# Reading a nanobody's interface with RelE

Our target was the RelE protein: MAWTIDYTDTAKTQLRKLDKQSAKRILDFMDERVSSRDDPRTTGKALTGPLGGLWRYRVGDFRVICDIQDGALRILVVQLGNRREAYR

The starting nanobody, numbered sequentially, was: QVQLQESGGGLVQPGGSLRLSCAASGFTIRDTAISWVRQAPGEGREWVSGINVIRGNTDYADSVKGRFTIARDNVKNTLYLLMDSLKSDDTAVYYCAKIDLLKGGFGPDAVDSWGQGTQVTVSS

Co-folded model of the target and the binder:
């Protein structure tokens, strides 16, 4: 079985705003999730409450919010960013 | 620029119904979560309802369960709050609020953008 990864237009825009090394670090991290035979939930943390069903990864100072779609074997990155920018 | 514009408030009798709208611009609602929050005169802000637009999950404060329904129209980039069986205690300014998913919550502490609010008055 092979997982795929997709990025929403919002997530793509957020990636384009990062410096090249930070964006590459996030892309490489996510590519490792789909190339691995492991469950994509071996790292990260579930969101709770009305945000339930979403998954969060940490990549250095960045957080990556995903919708992990088991039926489609698809990880959809919906938002990402640095925690400090979340307060602006 | 992120903007949220509420409308649909007004004066209604107890037991009546209203539909609030929240037109969003500067972002796509389908990539986030959005809440309705209300503030009665002289009180703090009270979370009313929220929707995870990404997955479609909804949730409601106990005070409105069974009477209020949150809905969305992704094509119009608009959120709705359908309010039935209105009571005087529902009198408040109702705000639409964009949730910052990076904060991990859905209440007022996780809001990154607020609308200007729309007044709902339930009066006999």
């Amino acid at each position: 079985m092979a997982w795929t990864i997709d990025y929403t237009d919002t997530a793509k825009t957020q990636l384009r705003k990062l410096d090249k090394q930070s964006a590459k670090r996030i892309l490489d991290f996510m590519d490792e999730r789909v190339s691995s035979r492991d469950d994509p939930r071996t790292t990260g943390k579930a969101l709770t409450g009305p945000l339930g069903g979403l998954w969060r990864y940490r990549v250095g100072d960045f957080r990556v919010i995903c919708d992990i779609q088991d039926g489609a074997l698809r990880i959809l990155v919906v938002q990402l960013g640095n925690r400090r920018e979340a307060y602006r | 620029q992120v903007q949220l514009q509420e409308s649909g408030g007004g004066l209604v009798q107890p037991g009546g119904s209203l539909r609030l709208s929240c037109a969003a611009s500067g972002f796509t609602i389908r990539d986030t979560a959005i809440s309705w929050v209300r503030q009665a005169p002289g009180e703090g802000r009270e979370w009313v309802s929220g929707i995870n637009v990404i997955r479609g999950n909804t949730d409601y404060a106990d005070s409105v369960k069974g009477r209020f329904t949150i809905a969305r129209d992704n094509v119009k980039n608009t959120l709705y709050l359908l309010m039935d069986s209105l009571k005087s205690d529902d009198t408040a300014v109702y705000y639409c609020a964009k949730i910052d998913l990076l904060k991990g919550g859905f209440g007022p502490d996780a809001v990154d953008s607020w609308g200007q609010g729309t007044q709902v008055t339930v009066s006999s």

Every structure and binding outcome here came from computation, and none was measured.

## CDR1 and its neighbouring loops

We began with D31S+N57V+D100M, whose affinity was estimated to be far lower than that of its parent, the starting nanobody. The binder's Asp31 had hydrogen-bonded to RelE Thr10, and its Asn57 to the backbone of RelE Gly52. Valine's side chain cannot make such a bond, but with no reliable pose, we could not single out a cause.

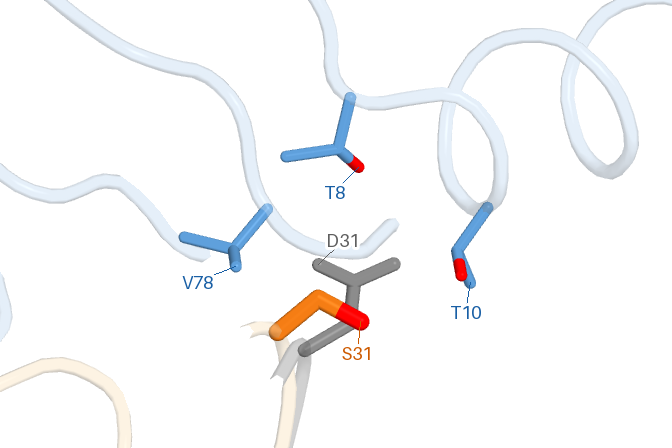
D31S is shown near RelE Thr8, Thr10 and Val78, with the old side chain gray, the new one orange and target residues blue. In every panel, a dashed line is a polar contact in that particular model; some don't hold up in repeat predictions, and the text doesn't count them.

As for D31T+I54V+L101V, it was predicted to bind far more loosely. In the parent, Ile54 lay against RelE Leu54, Asp67 and Val78, and Leu101 against RelE Leu51, Leu54, Ile65 and Gln79. Shorter valines may have underfilled this largely hydrophobic surface, although the new pose was too uncertain to tell.

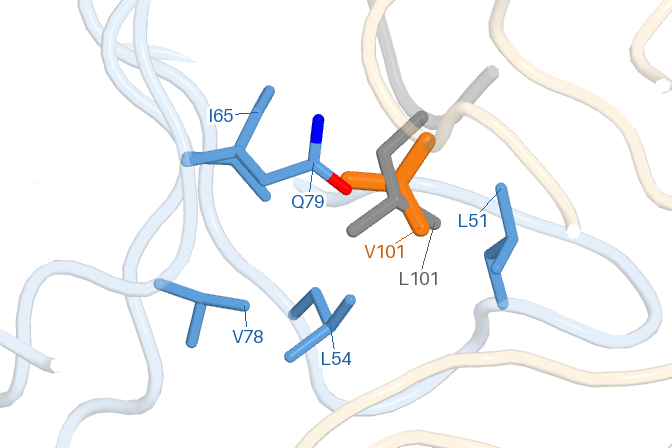
L101V is shown among RelE Leu51, Leu54, Ile65, Val78 and Gln79.

A33V+N52L+D112I appeared detrimental to predicted binding. Binder position 52 traded a hydrogen bond to the backbone of RelE Pro50 for packing against RelE Leu54. Meanwhile, the binder's Ile54 lost some packing, and its Thr32 let go of RelE Gln79. Perhaps the new contact was too little compensation.

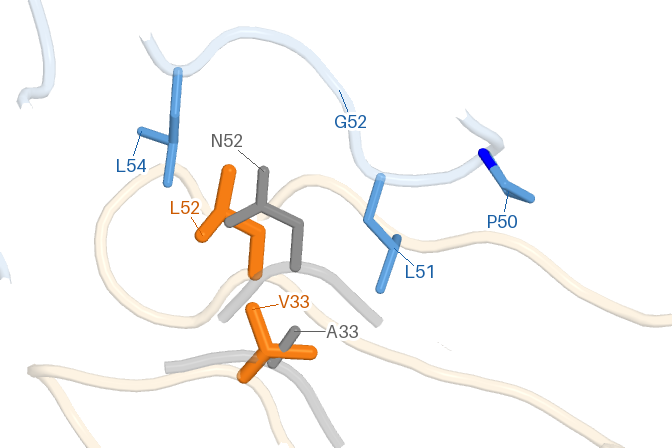
N52L+A33V is shown beside RelE Pro50, Leu51, Gly52 and Leu54.

The affinity of D31E+G104Y was estimated to be higher, and this design became the parent. The binder's Glu31 kept the hydrogen bond to RelE Thr10, though it sat near the like charge of RelE Asp9. Where glycine had only grazed RelE Leu51, the new Tyr104 rested against RelE Leu47 and Arg56. An aromatic ring can cover both leucine and arginine, which plausibly helped, but neither mutation was tried alone.

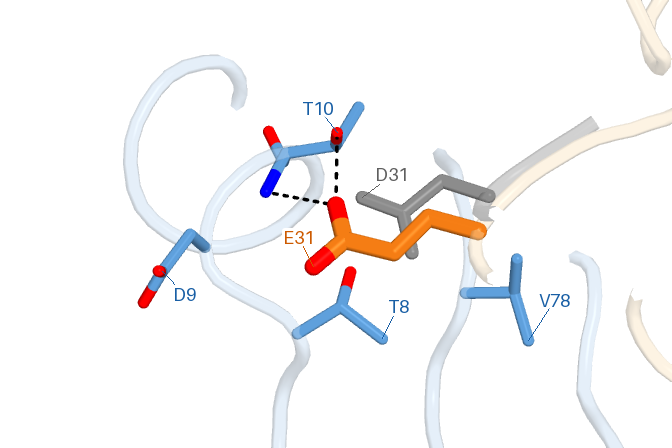
D31E is shown with RelE Thr8, Asp9, Thr10 and Val78.

## Across CDR2 and CDR3

Next came V53P+G105N+D112E, predicted to bind far more loosely than this parent. The binder's Pro53 met RelE Leu54, and its Asn105 hydrogen-bonded to RelE Thr48. However, hydrogen bonds to RelE Gln79 disappeared, and binder Arg55 left RelE Leu54 and approached the positive charge of RelE Arg41. Those costs may have outweighed the local gains.

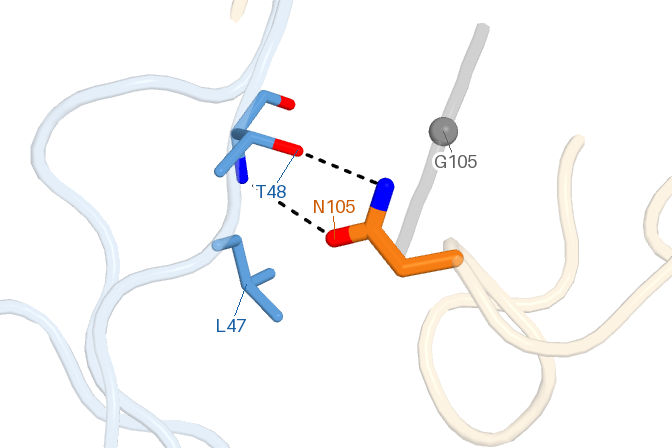
G105N is shown near RelE Leu47 and Thr48, with the old binder laid onto the new pose.

V53P+D100N+F106L appeared strongly detrimental to modelled binding. The binder's Phe106 had covered RelE Pro50 and Leu51, whereas its replacement lay against RelE Arg83. Binder Tyr104 lost RelE Arg56, and binder Arg55 again neared RelE Arg41. That suggested an unfavorable rearrangement extending beyond one side chain.

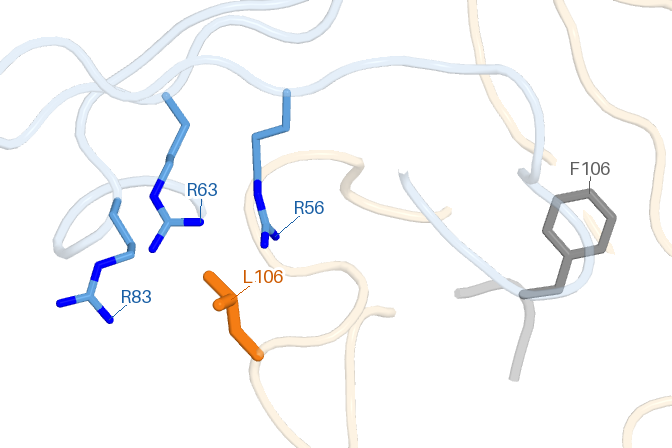
F106L is shown with RelE Arg56, Arg63 and Arg83, the old binder overlaid on the new pose.

For I54T+R55E+K103H, estimated affinity fell far below the parent's. The binder's Arg55 had formed a salt bridge with RelE Asp67, but glutamate there found no lasting partner. Binder Thr54 hydrogen-bonded to that aspartate while giving up isoleucine's packing, and the pose shifted. Reversing the charge beside an acidic residue probably contributed.

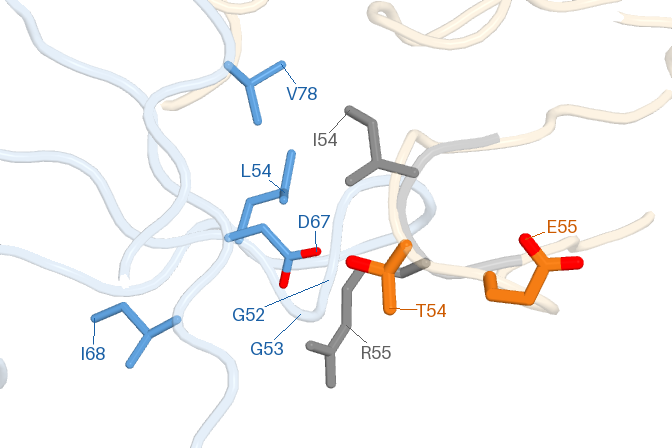
I54T+R55E is shown near RelE Gly53, Leu54, Asp67 and Val78.

With D59T+L102Y+Y104W, the nanobody was expected to bind much more loosely. Its Leu102 had fitted against RelE Arg63, Ile65, Leu80 and Gly81. Bulkier side chains at 102 and 104 might have crowded this region, but no dependable pose emerged to show it.

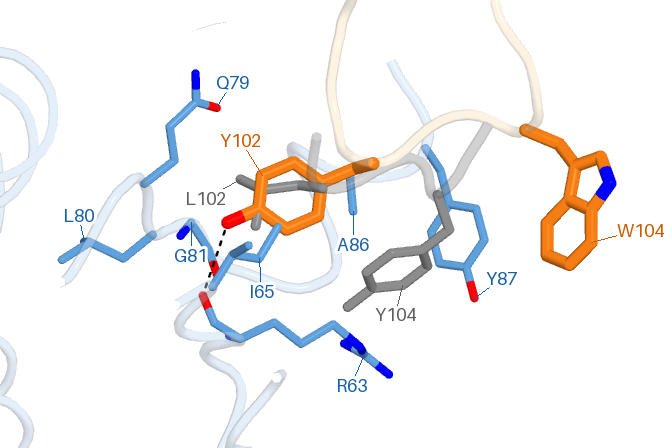
L102Y+Y104W is shown near RelE Arg63, Ile65, Leu80 and Gly81.

D59F+L102R+Y104F appeared to weaken predicted binding. The binder's Phe59 settled on RelE Pro50, and its Phe104 added contacts with RelE Arg63 and Ile65. Yet binder Arg102 lost RelE Ile65 and brought a positive residue next to RelE Arg63, while binder Ile54 and Arg55 both left RelE Leu54. The extra aromatic packing apparently fell short of covering those costs.

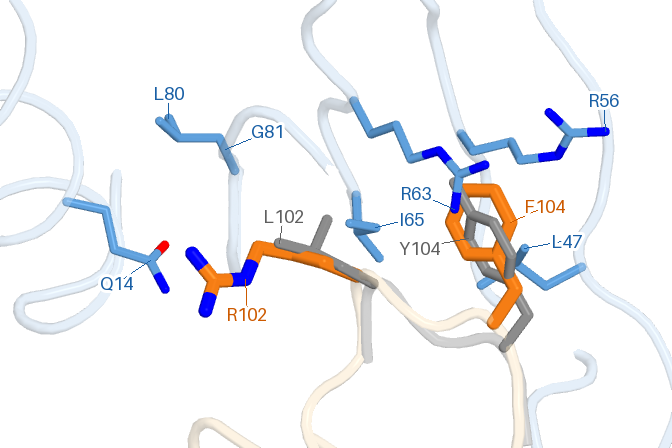
L102R+Y104F is shown with RelE Leu47, Arg56, Arg63, Ile65, Leu80 and Gly81.

The affinity of I34M+V53P+F106L was estimated to be higher, making it the next parent. The binder's Pro53 lay against RelE Leu54 and Val78, where valine had made no stable contact, and this time its Leu106 stayed on RelE Pro50 and Leu51. Recall that V53P+F106L had fared very poorly alongside D100N. The difference therefore lay in keeping the binder's Asp100, adding Met34, or both. Contacts did not settle which, since the methionine made no steady contact with RelE.

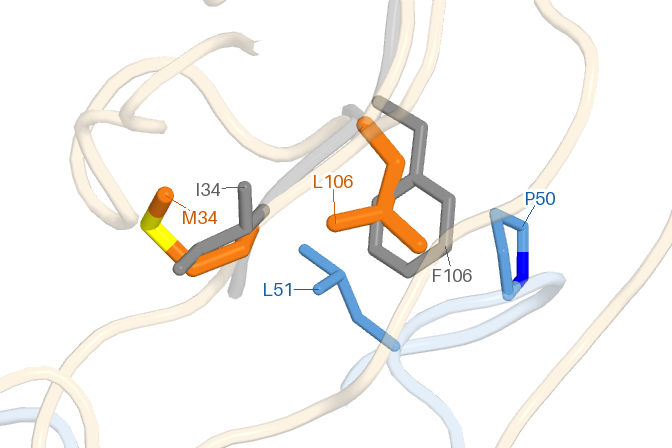
F106L+I34M is shown with RelE Pro50 and Leu51.

## Binder position 31 and the CDR3 loop

Turning to E31Q+P53S+Y104V, we saw far looser predicted binding. Serine removed the proline ring that had met RelE Leu54 and Val78, and valine probably lacked tyrosine's reach toward RelE Leu47 and Arg56. Without a trustworthy pose, the cause remained a guess.

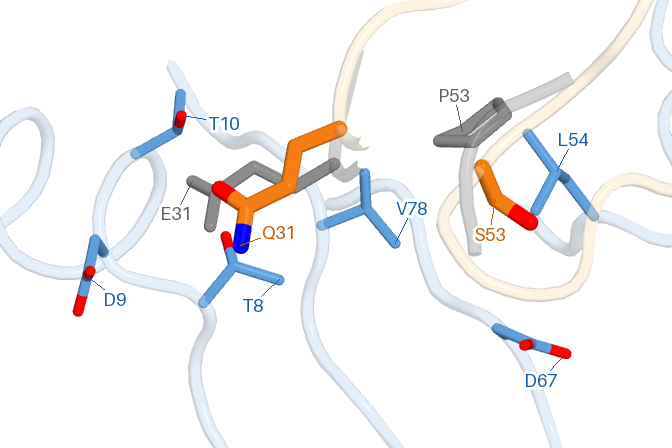
E31Q+P53S is shown near RelE Thr8, Asp9, Thr10, Leu54 and Val78.

E31D+D100N+K103Y appeared very damaging to computed binding. The binder's Asp31 recovered its original contacts, and its Tyr103 touched RelE Ala86 as lysine had. But its Asn100 lacked aspartate's hydrogen bond to RelE Gln79, its Tyr104 left RelE Arg56, and its Leu106 left RelE Pro50. Both designs containing D100N had lost this packing, so the aspartate may have helped to shape CDR3.

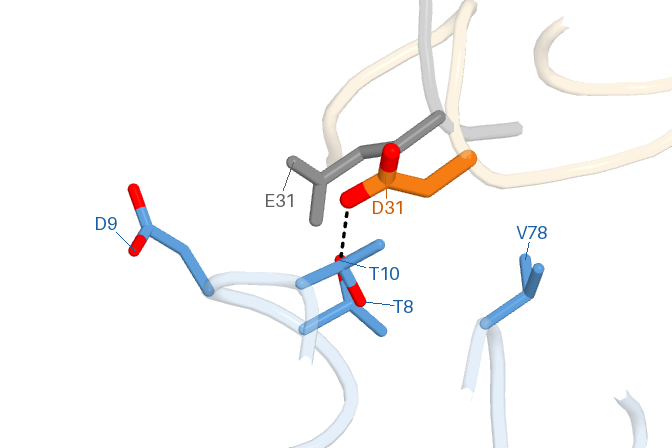
E31D is shown beside RelE Thr8, Asp9, Thr10 and Val78.

Estimated affinity for E31R+L101E+G105N was far below the parent's. The binder's Leu101 had nestled among RelE Leu51, Leu54 and Ile65, where burying a carboxylate would likely be costly. The design could not be placed reliably, so any attraction between its Arg31 and RelE Asp9 went unseen.

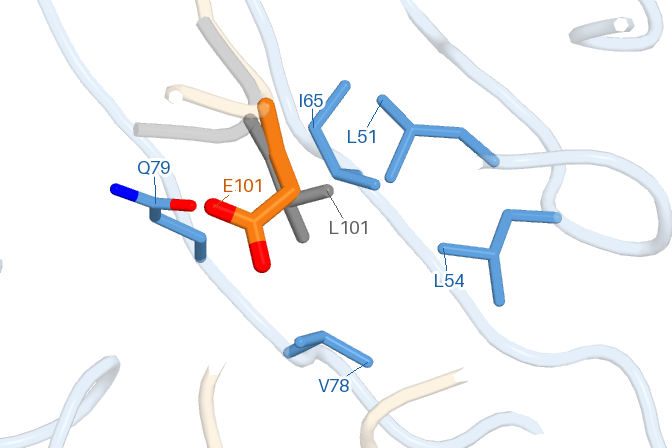
L101E is shown among RelE Leu51, Leu54, Ile65, Val78 and Gln79.

E31H+L102S+Y104W was predicted to hold RelE much more loosely. Serine offered little to replace leucine's packing against RelE Leu80, Gly81 and Ala86. Both designs containing Y104W lacked a credible pose, but both also changed binder Leu102, so we could not blame tryptophan alone.

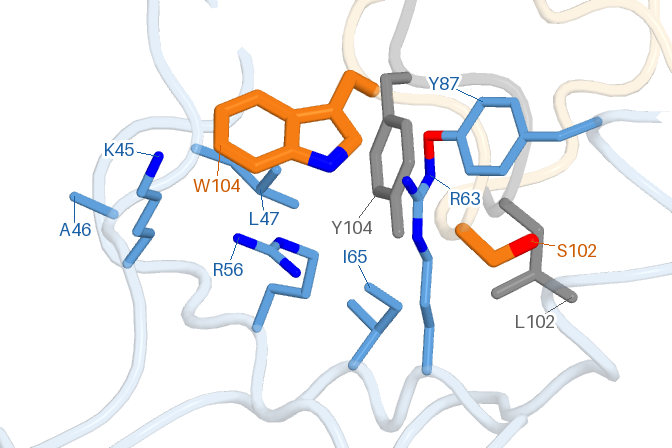
Y104W+L102S is shown near RelE Leu47, Arg56, Arg63 and Ile65.

## Around RelE Asp67 and Pro50

R55P+D100Y+L106I appeared highly detrimental to predicted binding. The parent's Arg55 had paired with RelE Asp67 and hydrogen-bonded to the backbone of RelE Ile68. Proline can do neither, a plausible reason, though binder Asp100 was also replaced and the pose was unresolved.

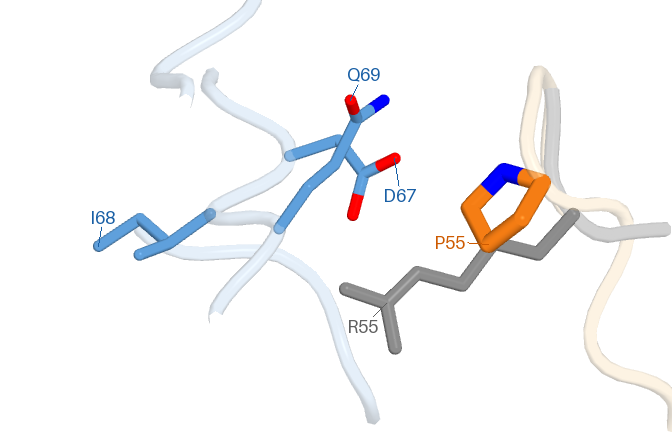
R55P is shown beside RelE Asp67, Ile68 and Gln69.

The affinity of N52S+G105N+P108I was estimated to exceed the parent's, and these mutations were kept. The binder's Ser52 gave up hydrogen bonds to the backbone of RelE Pro50 and Gly52, its Asn105 only brushed RelE Leu51, and its Ile108 made no lasting contact. Elsewhere, binder Glu31 gained packing against RelE Thr10 and a backbone hydrogen bond to RelE Gln79, which binder Asp100 and Leu101 stopped hydrogen-bonding to. Binder Ile54 also regained RelE Val78. The mutated residues' own contacts did not explain the gain, which may have been indirect.

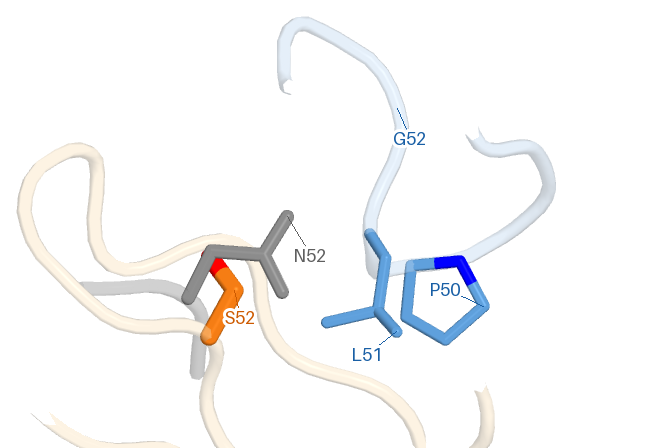
N52S is shown with RelE Pro50, Leu51 and Gly52.

## The whole interface

That design was the best overall, predicted to bind far better than the start. It carried D31E+I34M+N52S+V53P+G104Y+G105N+F106L+P108I, and its sequence was: QVQLQESGGGLVQPGGSLRLSCAASGFTIRETAMSWVRQAPGEGREWVSGISPIRGNTDYADSVKGRFTIARDNVKNTLYLLMDSLKSDDTAVYYCAKIDLLKYNLGIDAVDSWGQGTQVTVSS

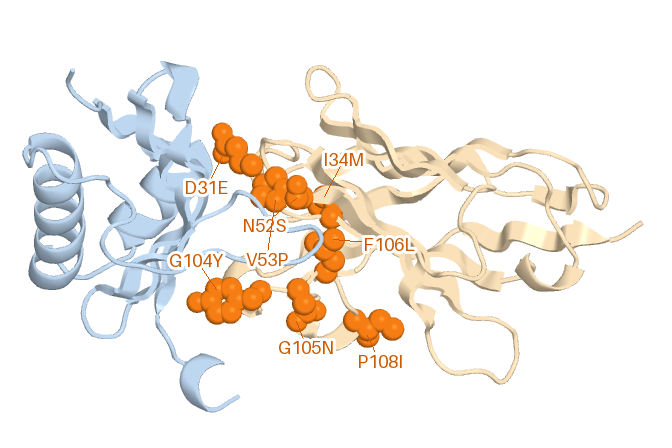
The final complex is shown with RelE pale blue, the binder pale orange and side chains that differ from the start as orange spheres.

So what did RelE want? In CDR3, the predictions favored leucines at 101, 102 and 106, covering RelE Pro50, Leu51, Ile65 and Gly81, and a tyrosine at 104 reaching RelE Leu47 and Arg56. In CDR2, they favored nonpolar Pro53 and Ile54 against RelE Leu54, Leu76 and Val78. Polar contacts completed the interface: the binder's Arg55 paired with RelE Asp67, its Asn57 bonded to the target backbone, and its Glu31 bonded to RelE Thr10.

Because mutations always came in groups, the warnings were tentative. The predictions disfavored designs that shrank or charged the binder's Leu101 or Leu102, shortened its Ile54, replaced its Arg55 or Asp100, or put valine or tryptophan at 104. Above all, they favored adding packing while keeping the hydrophobic contacts of CDR3 and the salt bridge of CDR2 in place.